The chemical problem at this site is a mixed surface. Helices and an adjoining loop of the chaperone modulatory protein CbpM, from Alphaproteobacteria, place nonpolar side chains next to acidic and basic ones. A binder has to cover the former without stranding the latter away from water or a polar partner. All structures and binding outcomes here are computed predictions, and none comes from an experiment.

The target sequence, possibly one domain of the protein, is: MMRVDEIVEQIETLQRSDLDAWISEALISPQEDAGTLFFSEMECARIRLICTLHYELEIDAETVPVVLSLVDQLHQTRQRLLKLTAAVAAQDKAVQAAILAAIDLGDGIDEKS

The starting antibody Fv is: VH: QVQLVQSGAEVKKPGSSVKVSCKASGGTLSNDVISWVRQAPGQGLEWMGWISPSRGKKNYAQKFQGRVIITADESSNTAYMELNSLKSEDTAVYYCAKSDRGRGRRRGGHGRGAFDIWGQGTMVTVSS VL: DIVLTQTPLSLPVSLGDQASISCRSSQSPSDWDLFVNVHWYLQKPGQSPKLLIYKTTNRASGVPDRFSGSGSGTDFTLKISRVEAEDLGVYFCSQVSLFDPVTFGAGTKLELK

Structure prediction before any mutation:
């Protein structure tokens, strides 16, 4: 957990006014504890990502939310894939072989049609 | 392109201080972040801290907090690293280094912590 | 702090050999960021480090195509397809993440047999 003023100091490119705007636009969401605003580790990573997009890649303010949406969807899809892969790896070899055979059957036929 | 030229080698006694300079030429420090990295003889690299002169920000590695002072003078285009209370363990080559973060970096940015320009190094020897 | 473990620490080769250097992180530097800020440097004797590979796979300007980088998660690799005399020296990997300072591996010395 990191206070709002701490993260502004630790990220050399981050302007406080931009951080406040991102909060108001709900691109990031601080948590409140005893009247003090904090960011979780996940939100701090998201702030770093927005800083890379906006300051380093010079993506304008109107486009940043679109890129964040795509990034979020990609991350969510990757996490689902990792969970599925782990679940498959936990099965008996016969079940794994059946799943792999089903995947192989689909690779060549459906996409060529 | 941009070059970083450091001050010359120094021999210091334990307990004293050293201030190493790093002058940029062929560009300005204004939009740059300058980092300081040291390397003890036969050892690896150790990051000490950074300064962003135009943004008025600096940060130090926890190991050096309280002993290191990193400053910059934009008028002379020079960054400085001062290390106090020197011990024999501080004998090292001290480098300044930067990542290019200039305008229009959509195609050219090397990313955070990618030091593509290094000073030549300054040997600081701490001995009695 | 994220610890980077390089293997091997010393890599004796003959000119023309293929060389492979591993860098393993104690935790993924990309868990909170889509960009993997793992970089590789070569330091020749008496010289400053020189950036070879940035963001895991990208060659810096002027770096020959015999150098390639790869990896994801916690495992990163630098390969040299045909070692030349100018490639001798110490190779360092580095990382930066939102929560940890820049850290470097201990180095791998590429040297002639």
């Amino acid at each position: 957990m990191m206070r709002v003023d701490e993260i502004v100091e630790q990220i050399e490119t981050l302007q406080r006014s931009d951080l406040d705007a991102w909060i108001s636009e709900a691109l990031i969401s601080p948590q409140e504890d005893a009247g003090t605003l904090f960011f979780s580790e996940m939100e701090c990573a998201r702030i770093r990502l927005i800083c890379t997009l906006h300051y380093e890649l010079e993506i304008d303010a109107e486009t940043v939310p679109v890129v964040l949406s795509l990034v979020d969807q990609l991350h969510q899809t990757r996490q689902r894939l990792l969970k599925l892969t782990a679940a498959v790896a936990a099965q008996d070899k016969a079940v794994q072989a059946a799943i792999l055979a089903a995947i192989d059957l689909g690779d060549g036929i459906d996409e060529k049609s | 392109q941009v070059q970083l030229v450091q001050s010359g080698a120094e021999v210091k006694k334990p307990g004293s201080s050293v201030k190493v300079s790093c002058k940029a030429s062929g560009g300005t420090l204004s939009n740059d972040v300058i980092s300081w990295v040291r390397q003890a003889p036969g050892q690896g690299l150790e990051w000490m801290g950074w300064i962003s002169p135009s943004r008025g920000k600096k940060n130090y590695a926890q190991k050096f907090q309280g002993r290191v002072i990193i400053t910059a003078d934009e008028s002379s285009n020079t960054a400085y690293m001062e290390l106090n209370s020197l011990k024999s363990e501080d004998t090292a080559v001290y480098y300044c280094a930067k990542s290019d973060r200039g305008r229009g970096r959509r195609r050219g940015g090397h990313g955070r912590g990618a030091f593509d320009i290094w000073g030549q190094g300054t040997m600081v020897t701490v001995s009695s | 702090d994220i610890v980077l473990t390089q293997t091997p620490l010393s890599l004796p080769v003959s000119l023309g050999d293929q060389a492979s250097i591993s860098c393993r992180s104690s935790q993924s530097p990309s868990d909170w960021d889509l960009f993997v800020n793992v970089h590789w440097y070569l330091q020749k004797p008496g010289q400053s480090p020189k950036l070879l590979i940035y963001k895991t796979t990208n060659r810096a300007s002027g770096v020959p195509d015999r150098f390639s980088g790869s990896g994801s998660g916690t495992d990163f690799t630098l390969k040299i397809s045909r070692v030349e005399a100018e490639d001798l020296g110490v190779y360092f990997c580095s990382q930066v993440s939102l929560f940890d300072p820049v850290t470097f591996g201990a180095g791998t010395k590429l040297e002639l047999k």

Binder residues carry H: or L: for the heavy or light chain, and residues without a prefix belong to the target. Numbering runs sequentially along each chain. Every variant is built on and compared with the baseline, the best design so far. The starting Fv has no reliable placement on the target, so its contacts cannot be assigned.

Variant 1, H:G104D + L:L34V + L:F35S, adds an acid to CDR-H3 and shrinks two nonpolar side chains in CDR-L1. It is predicted to bind more weakly. Its placement is also uncertain, so contacts offer no explanation.

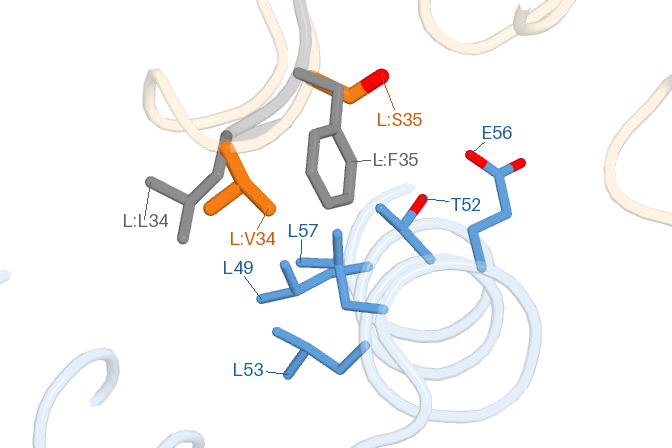
L:L34V and L:F35S near target Leu49, Thr52 and Leu53, with the old binder laid onto the new pose, old side chains gray, new ones orange and target residues blue. Each close-up shows one of several predicted models, with close polar atoms joined by dashes; a bond that most other predictions lack is treated as absent in the text.

Variant 2, H:G104P + L:L34V + L:F35L, alters the same positions, this time restricting the CDR-H3 backbone and keeping L:35 hydrophobic. It comes out behind in the prediction. No dependable pose emerges, and the three effects cannot be separated.

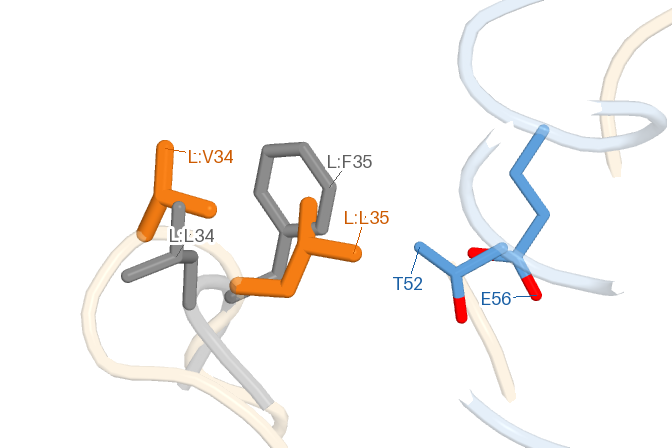
L:F35L and L:L34V near target Thr52 and Glu56, with the old binder laid onto the new pose.

Variant 3, L:L34P + L:L98F, replaces one leucine in CDR-L1 with proline and another in CDR-L3 with an aromatic residue. Predicted affinity is lower, and the binding geometry remains unresolved.

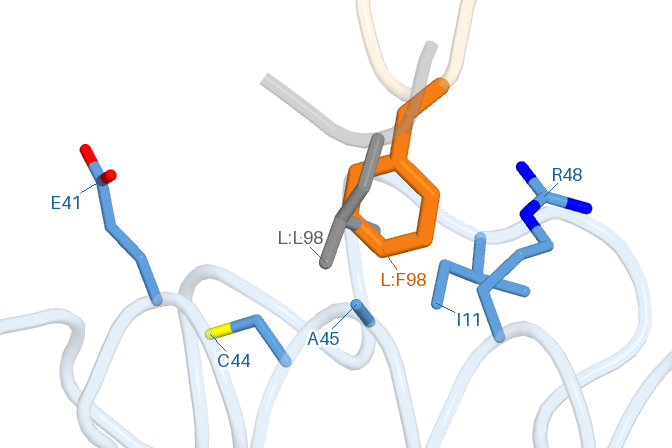
L:L98F with target Ile11, Glu41, Cys44, Ala45 and Arg48.

Variant 4, H:W50E, exchanges a large aromatic side chain at the base of CDR-H2 for a carboxylate. The substitution is predicted to impair binding. With no trustworthy pose, the cause could be lost nonpolar surface, the added charge or poorer support for neighbouring loops.

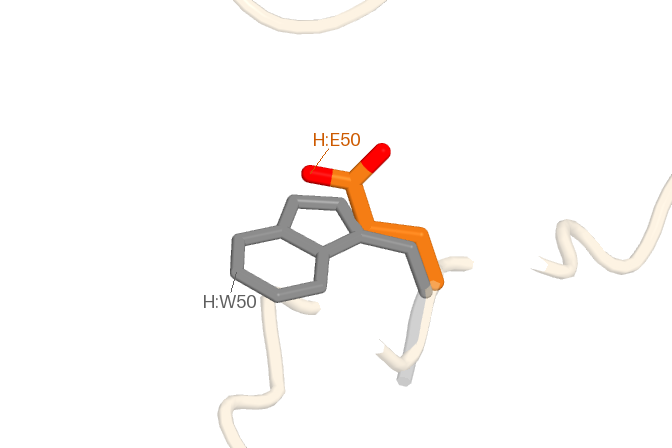
H:W50E, with the old binder laid onto the new pose and no target residue close enough to draw.

Variant 5, H:R112L + L:W32H + L:F35S, removes a positive charge from CDR-H3 and makes two CDR-L1 aromatics smaller and more polar. The prediction puts it behind the baseline, again without an interface firm enough to interpret.

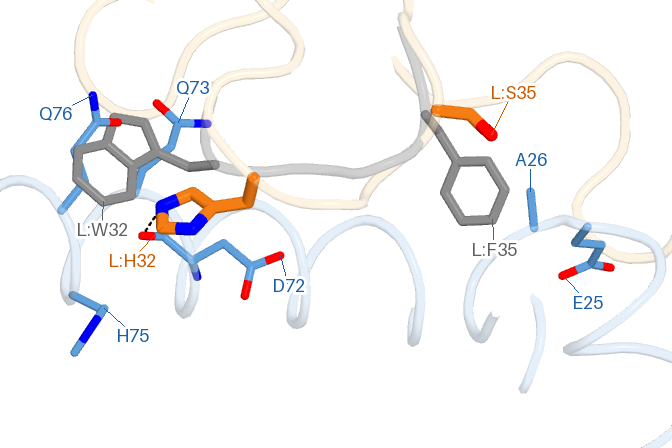
L:W32H and L:F35S near target Asp72, Gln73, His75 and Gln76, with the old binder laid onto the new pose.

Variant 6, H:S52N + H:G111K, introduces an amide in CDR-H2 and another basic residue in the arginine-rich CDR-H3. Predicted affinity is essentially unchanged. The pose stays uncertain, and the starting Fv remains the baseline.

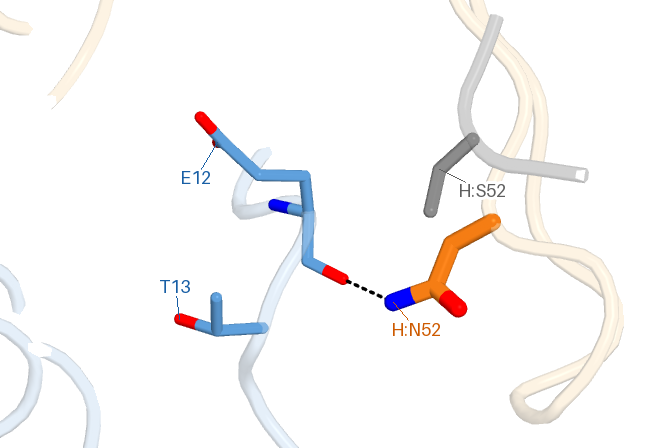
H:S52N with target Glu12 and Thr13.

Variant 7, H:R55K + L:F35R, swaps one basic residue for another in CDR-H2 and puts a charge in place of the CDR-L1 phenylalanine. Weaker binding is predicted, with no assignable contacts. Every variant that replaces L:Phe35 has fallen behind, although each also carries other substitutions.

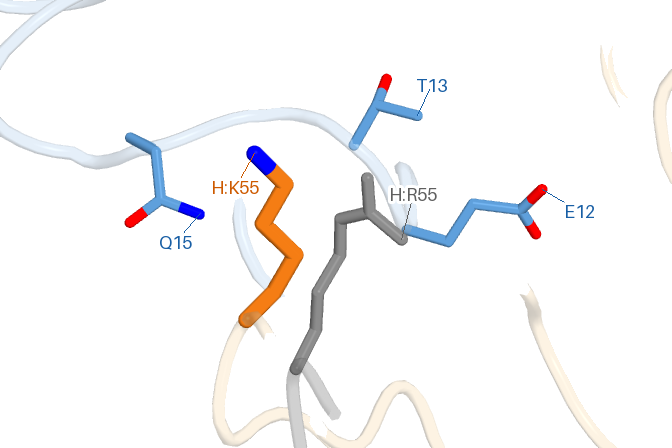
H:R55K with target Glu12, Thr13 and Gln15.

Variant 8, H:R55Y + H:G108A, trades the same CDR-H2 arginine for an aromatic ring and adds a methyl group in CDR-H3. It is predicted to bind more tightly and becomes the baseline. A pose can now be read: H:Tyr55 rests against Thr13 and Gln15 in the target's loop, while H:Ala108 only grazes Leu57. A flat, neutral ring may suit these uncharged polar residues better than a flexible cation, and alanine may steady CDR-H3. Neither substitution is tested alone.

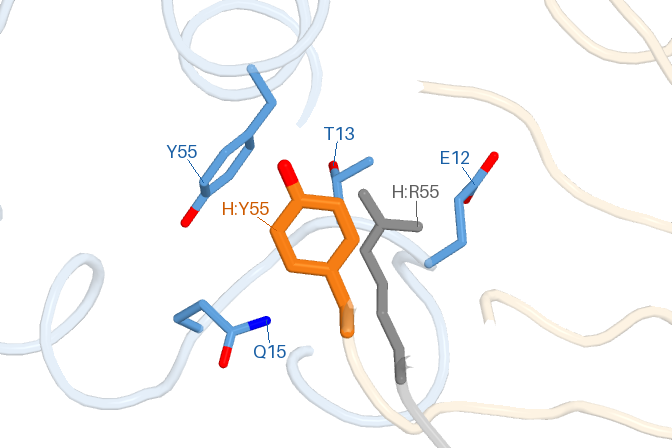
H:R55Y with target Glu12, Thr13, Gln15 and Tyr55.

Variant 9, L:D100Y, replaces a CDR-L3 aspartate that just brushes Gln10. Predicted affinity falls, and the pose becomes unreliable. So slight a contact hardly explains the result, though the aspartate may help shape its loop, or the ring may be too bulky here.

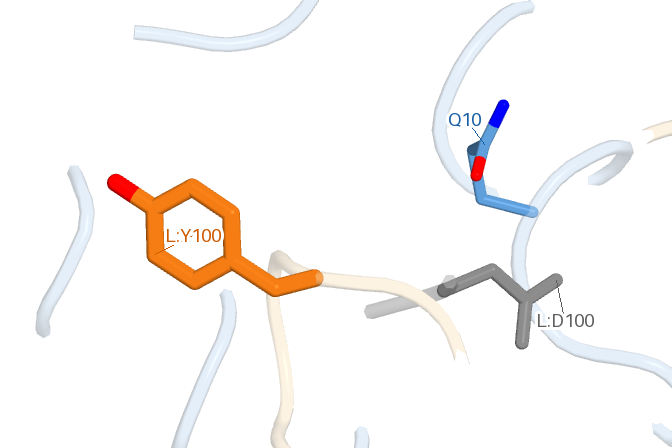
L:D100Y near target Gln10, with the variant laid onto the earlier design's pose.

Variant 10, H:N59R + L:D100S, changes that aspartate together with a CDR-H2 asparagine that hydrogen bonds to Gln10. The pair is predicted to impair binding severely, and no firm placement survives. A long arginine may be unable to reproduce the short amide's hydrogen bond, but losing L:Asp100 could also contribute.

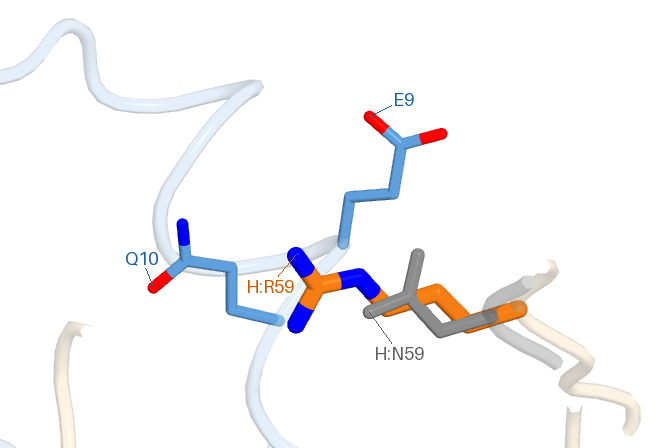
H:N59R with target Glu9 and Gln10.

Variant 11 is H:H110S + L:F99I. The CDR-H3 histidine has no persistent target contact, whereas the CDR-L3 phenylalanine lies against Met2, Ile7, Gln10, Ile11 and Cys44. This variant comes out behind in the prediction and lacks a settled pose. Reduced coverage of that patch is one possible cause, and an indirect effect on CDR-H3 is another.

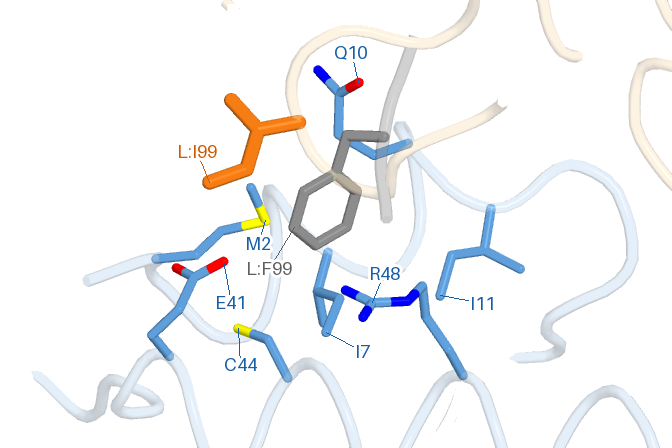
L:F99I with target Met2, Ile7, Gln10, Ile11, Glu41, Cys44 and Arg48.

Variant 12, L:L34I + L:L98P + L:F99I, pairs the same phenylalanine replacement with two others. In the baseline, L:Leu34 touches Leu49, and L:Leu98 touches Ala45 while making a backbone hydrogen bond to Arg48. The combination is predicted to improve binding, and all three substitutions carry forward.

L:Ile34 now reaches Val71 as well as Leu49. L:Pro98 keeps the hydrogen bond and sits against both Ala45 and Arg48, while L:Ile99 covers a smaller area at Glu41 and Cys44. Elsewhere, H:Tyr55 gains contact with Glu12, and H:Arg101 loses contact with Glu56. Better nonpolar fit at L:34 and a stiffer CDR-L3 could account for the gain. Since L:F99I appears in both a losing and a winning variant, it may be merely tolerated, or useful only with these neighbours.

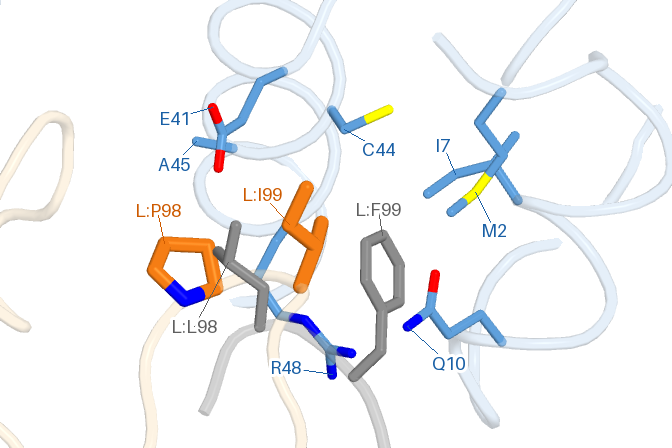
L:F99I and L:L98P with target Met2, Ile7, Gln10, Glu41, Cys44, Ala45 and Arg48.

Variant 13, H:G113A + L:V102W, enlarges one residue in each CDR3, neither of which consistently touches the target. Predicted affinity is much lower, and the pose is no longer dependable. Direct contacts do not explain this. The added bulk may distort the loops or crowd the junction between the two chains.

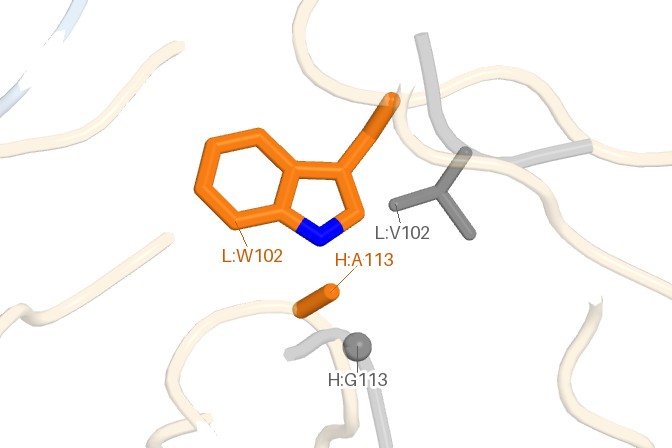
H:G113A and L:V102W, with no target residue close enough to draw.

Variant 14, L:I34T, alters only the isoleucine that meets Leu49 and Val71. It is predicted to bind far more weakly and loses its defined placement. Threonine keeps the beta branch but is shorter and presents a hydroxyl to a hydrocarbon patch. The position probably needs both reach and nonpolar character, which also fits the earlier losses of variants carrying valine or proline here, though those had other changes.

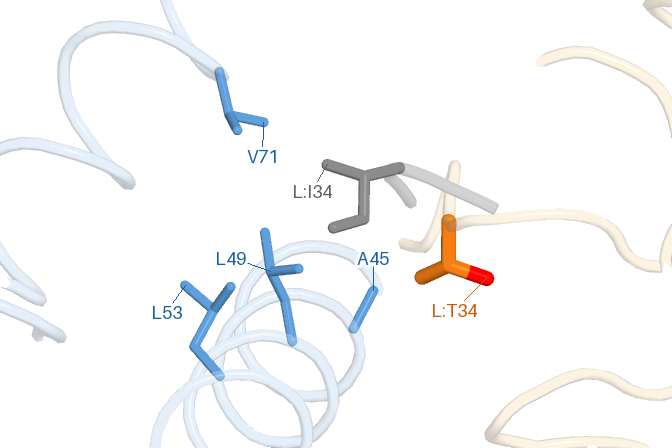
L:I34T near target Ala45, Leu49, Leu53 and Val71, with the variant laid onto the earlier design's pose.

Variant 15, L:D31P + L:W32Y, changes adjacent CDR-L1 residues. The aspartate has no lasting contact, and the tryptophan lies on Met42, Ala45 and His75. The variant comes out ahead in the prediction and is the new baseline.

L:Pro31 touches Met42 and His75. L:Tyr32 nestles among Met42, Ala45, Arg46, Leu49 and Val71, and hydrogen bonds to Arg46 and Asp72. L:Phe35 also picks up Leu53, and L:Ile99 picks up Met2. Tyrosine plausibly suits this spot because its ring covers nonpolar surface while its hydroxyl can reach the charged rim, a reach that the histidine of variant 5 lacks. Removing the aspartate may help too, so the credit cannot be divided.

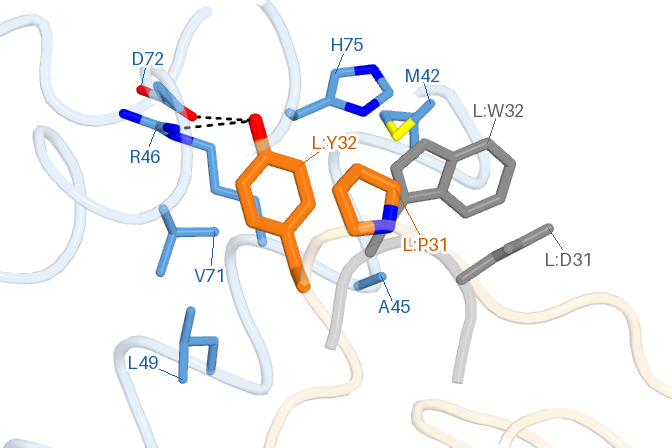
L:W32Y and L:D31P with target Met42, Ala45, Arg46, Leu49, Val71, Asp72 and His75.

Variant 16, L:P31R, replaces the proline that touches Met42 and His75. Predicted affinity is higher, and the substitution is kept. L:Arg31 gives up Met42 but both lies against His75 and hydrogen bonds to it. That polar bond, which the proline side chain cannot form, is a likely source of the gain, and a positive charge may also suit the neighbourhood of Asp72.

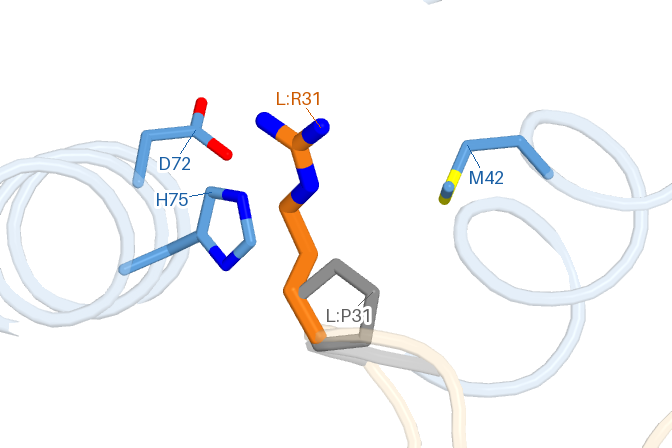
L:P31R with target Met42, Asp72 and His75.

Variant 16 is the best design overall. Relative to the start it carries H:R55Y + H:G108A + L:D31R + L:W32Y + L:L34I + L:L98P + L:F99I. It is predicted to bind far more tightly than the starting Fv, although confidence in its modelled interface is only moderate.

Its sequence is: VH: QVQLVQSGAEVKKPGSSVKVSCKASGGTLSNDVISWVRQAPGQGLEWMGWISPSYGKKNYAQKFQGRVIITADESSNTAYMELNSLKSEDTAVYYCAKSDRGRGRRRAGHGRGAFDIWGQGTMVTVSS VL: DIVLTQTPLSLPVSLGDQASISCRSSQSPSRYDIFVNVHWYLQKPGQSPKLLIYKTTNRASGVPDRFSGSGSGTDFTLKISRVEAEDLGVYFCSQVSPIDPVTFGAGTKLELK

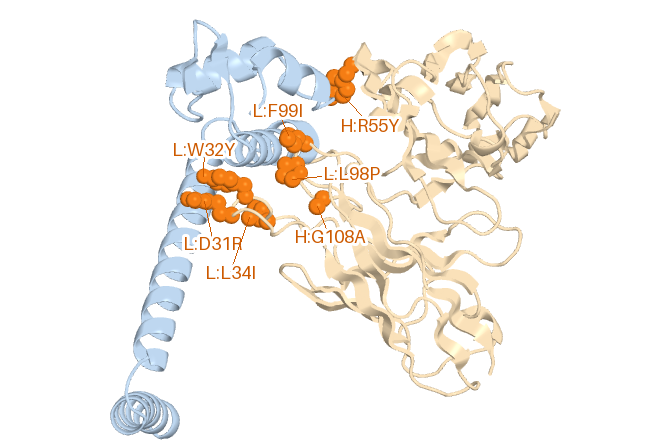
The whole final complex, with the target pale blue, the binder pale orange and side chains that differ from the start shown as orange spheres.

On the target's helices, the predictions favor a nonpolar core with polar partners at its edge. CDR-L1 supplies a full-sized aliphatic residue at L:34 for Leu49 and Val71, and a phenylalanine at L:35 across Leu49, Thr52, Leu53 and Leu57. Beside them, tyrosine at L:32 bonds to Arg46 and Asp72, and arginine at L:31 bonds to His75. In CDR-L3, L:Pro98 meets Ala45 and Arg48, and hydrophobic L:Ile99 covers Met2 and Cys44. The single substitutions give the clearest support to isoleucine at L:34 and arginine at L:31.

At the target's loop, the modelled interface centres on Glu12, which is surrounded by H:Val33, H:Trp50 and H:Tyr55 and forms a salt bridge with H:Arg101. H:Lys57 hydrogen bonds to the backbone of Val8, Ile11, Glu12 and Leu14, and H:Asn59 to that of Glu9. This region appears to want aromatic cover together with basic residues and hydrogen bond donors. H:Arg112 lies close to the like-charged Arg48, but its only replacement comes in a losing combination, so any benefit from removing it is unproven.

The predictions argue against a small polar residue at L:34, an acid at H:50 and tyrosine at L:100. With less certainty, because the substitutions come in groups, they also discourage replacing L:Phe35, putting arginine at H:59, and adding bulk at H:113 and L:102.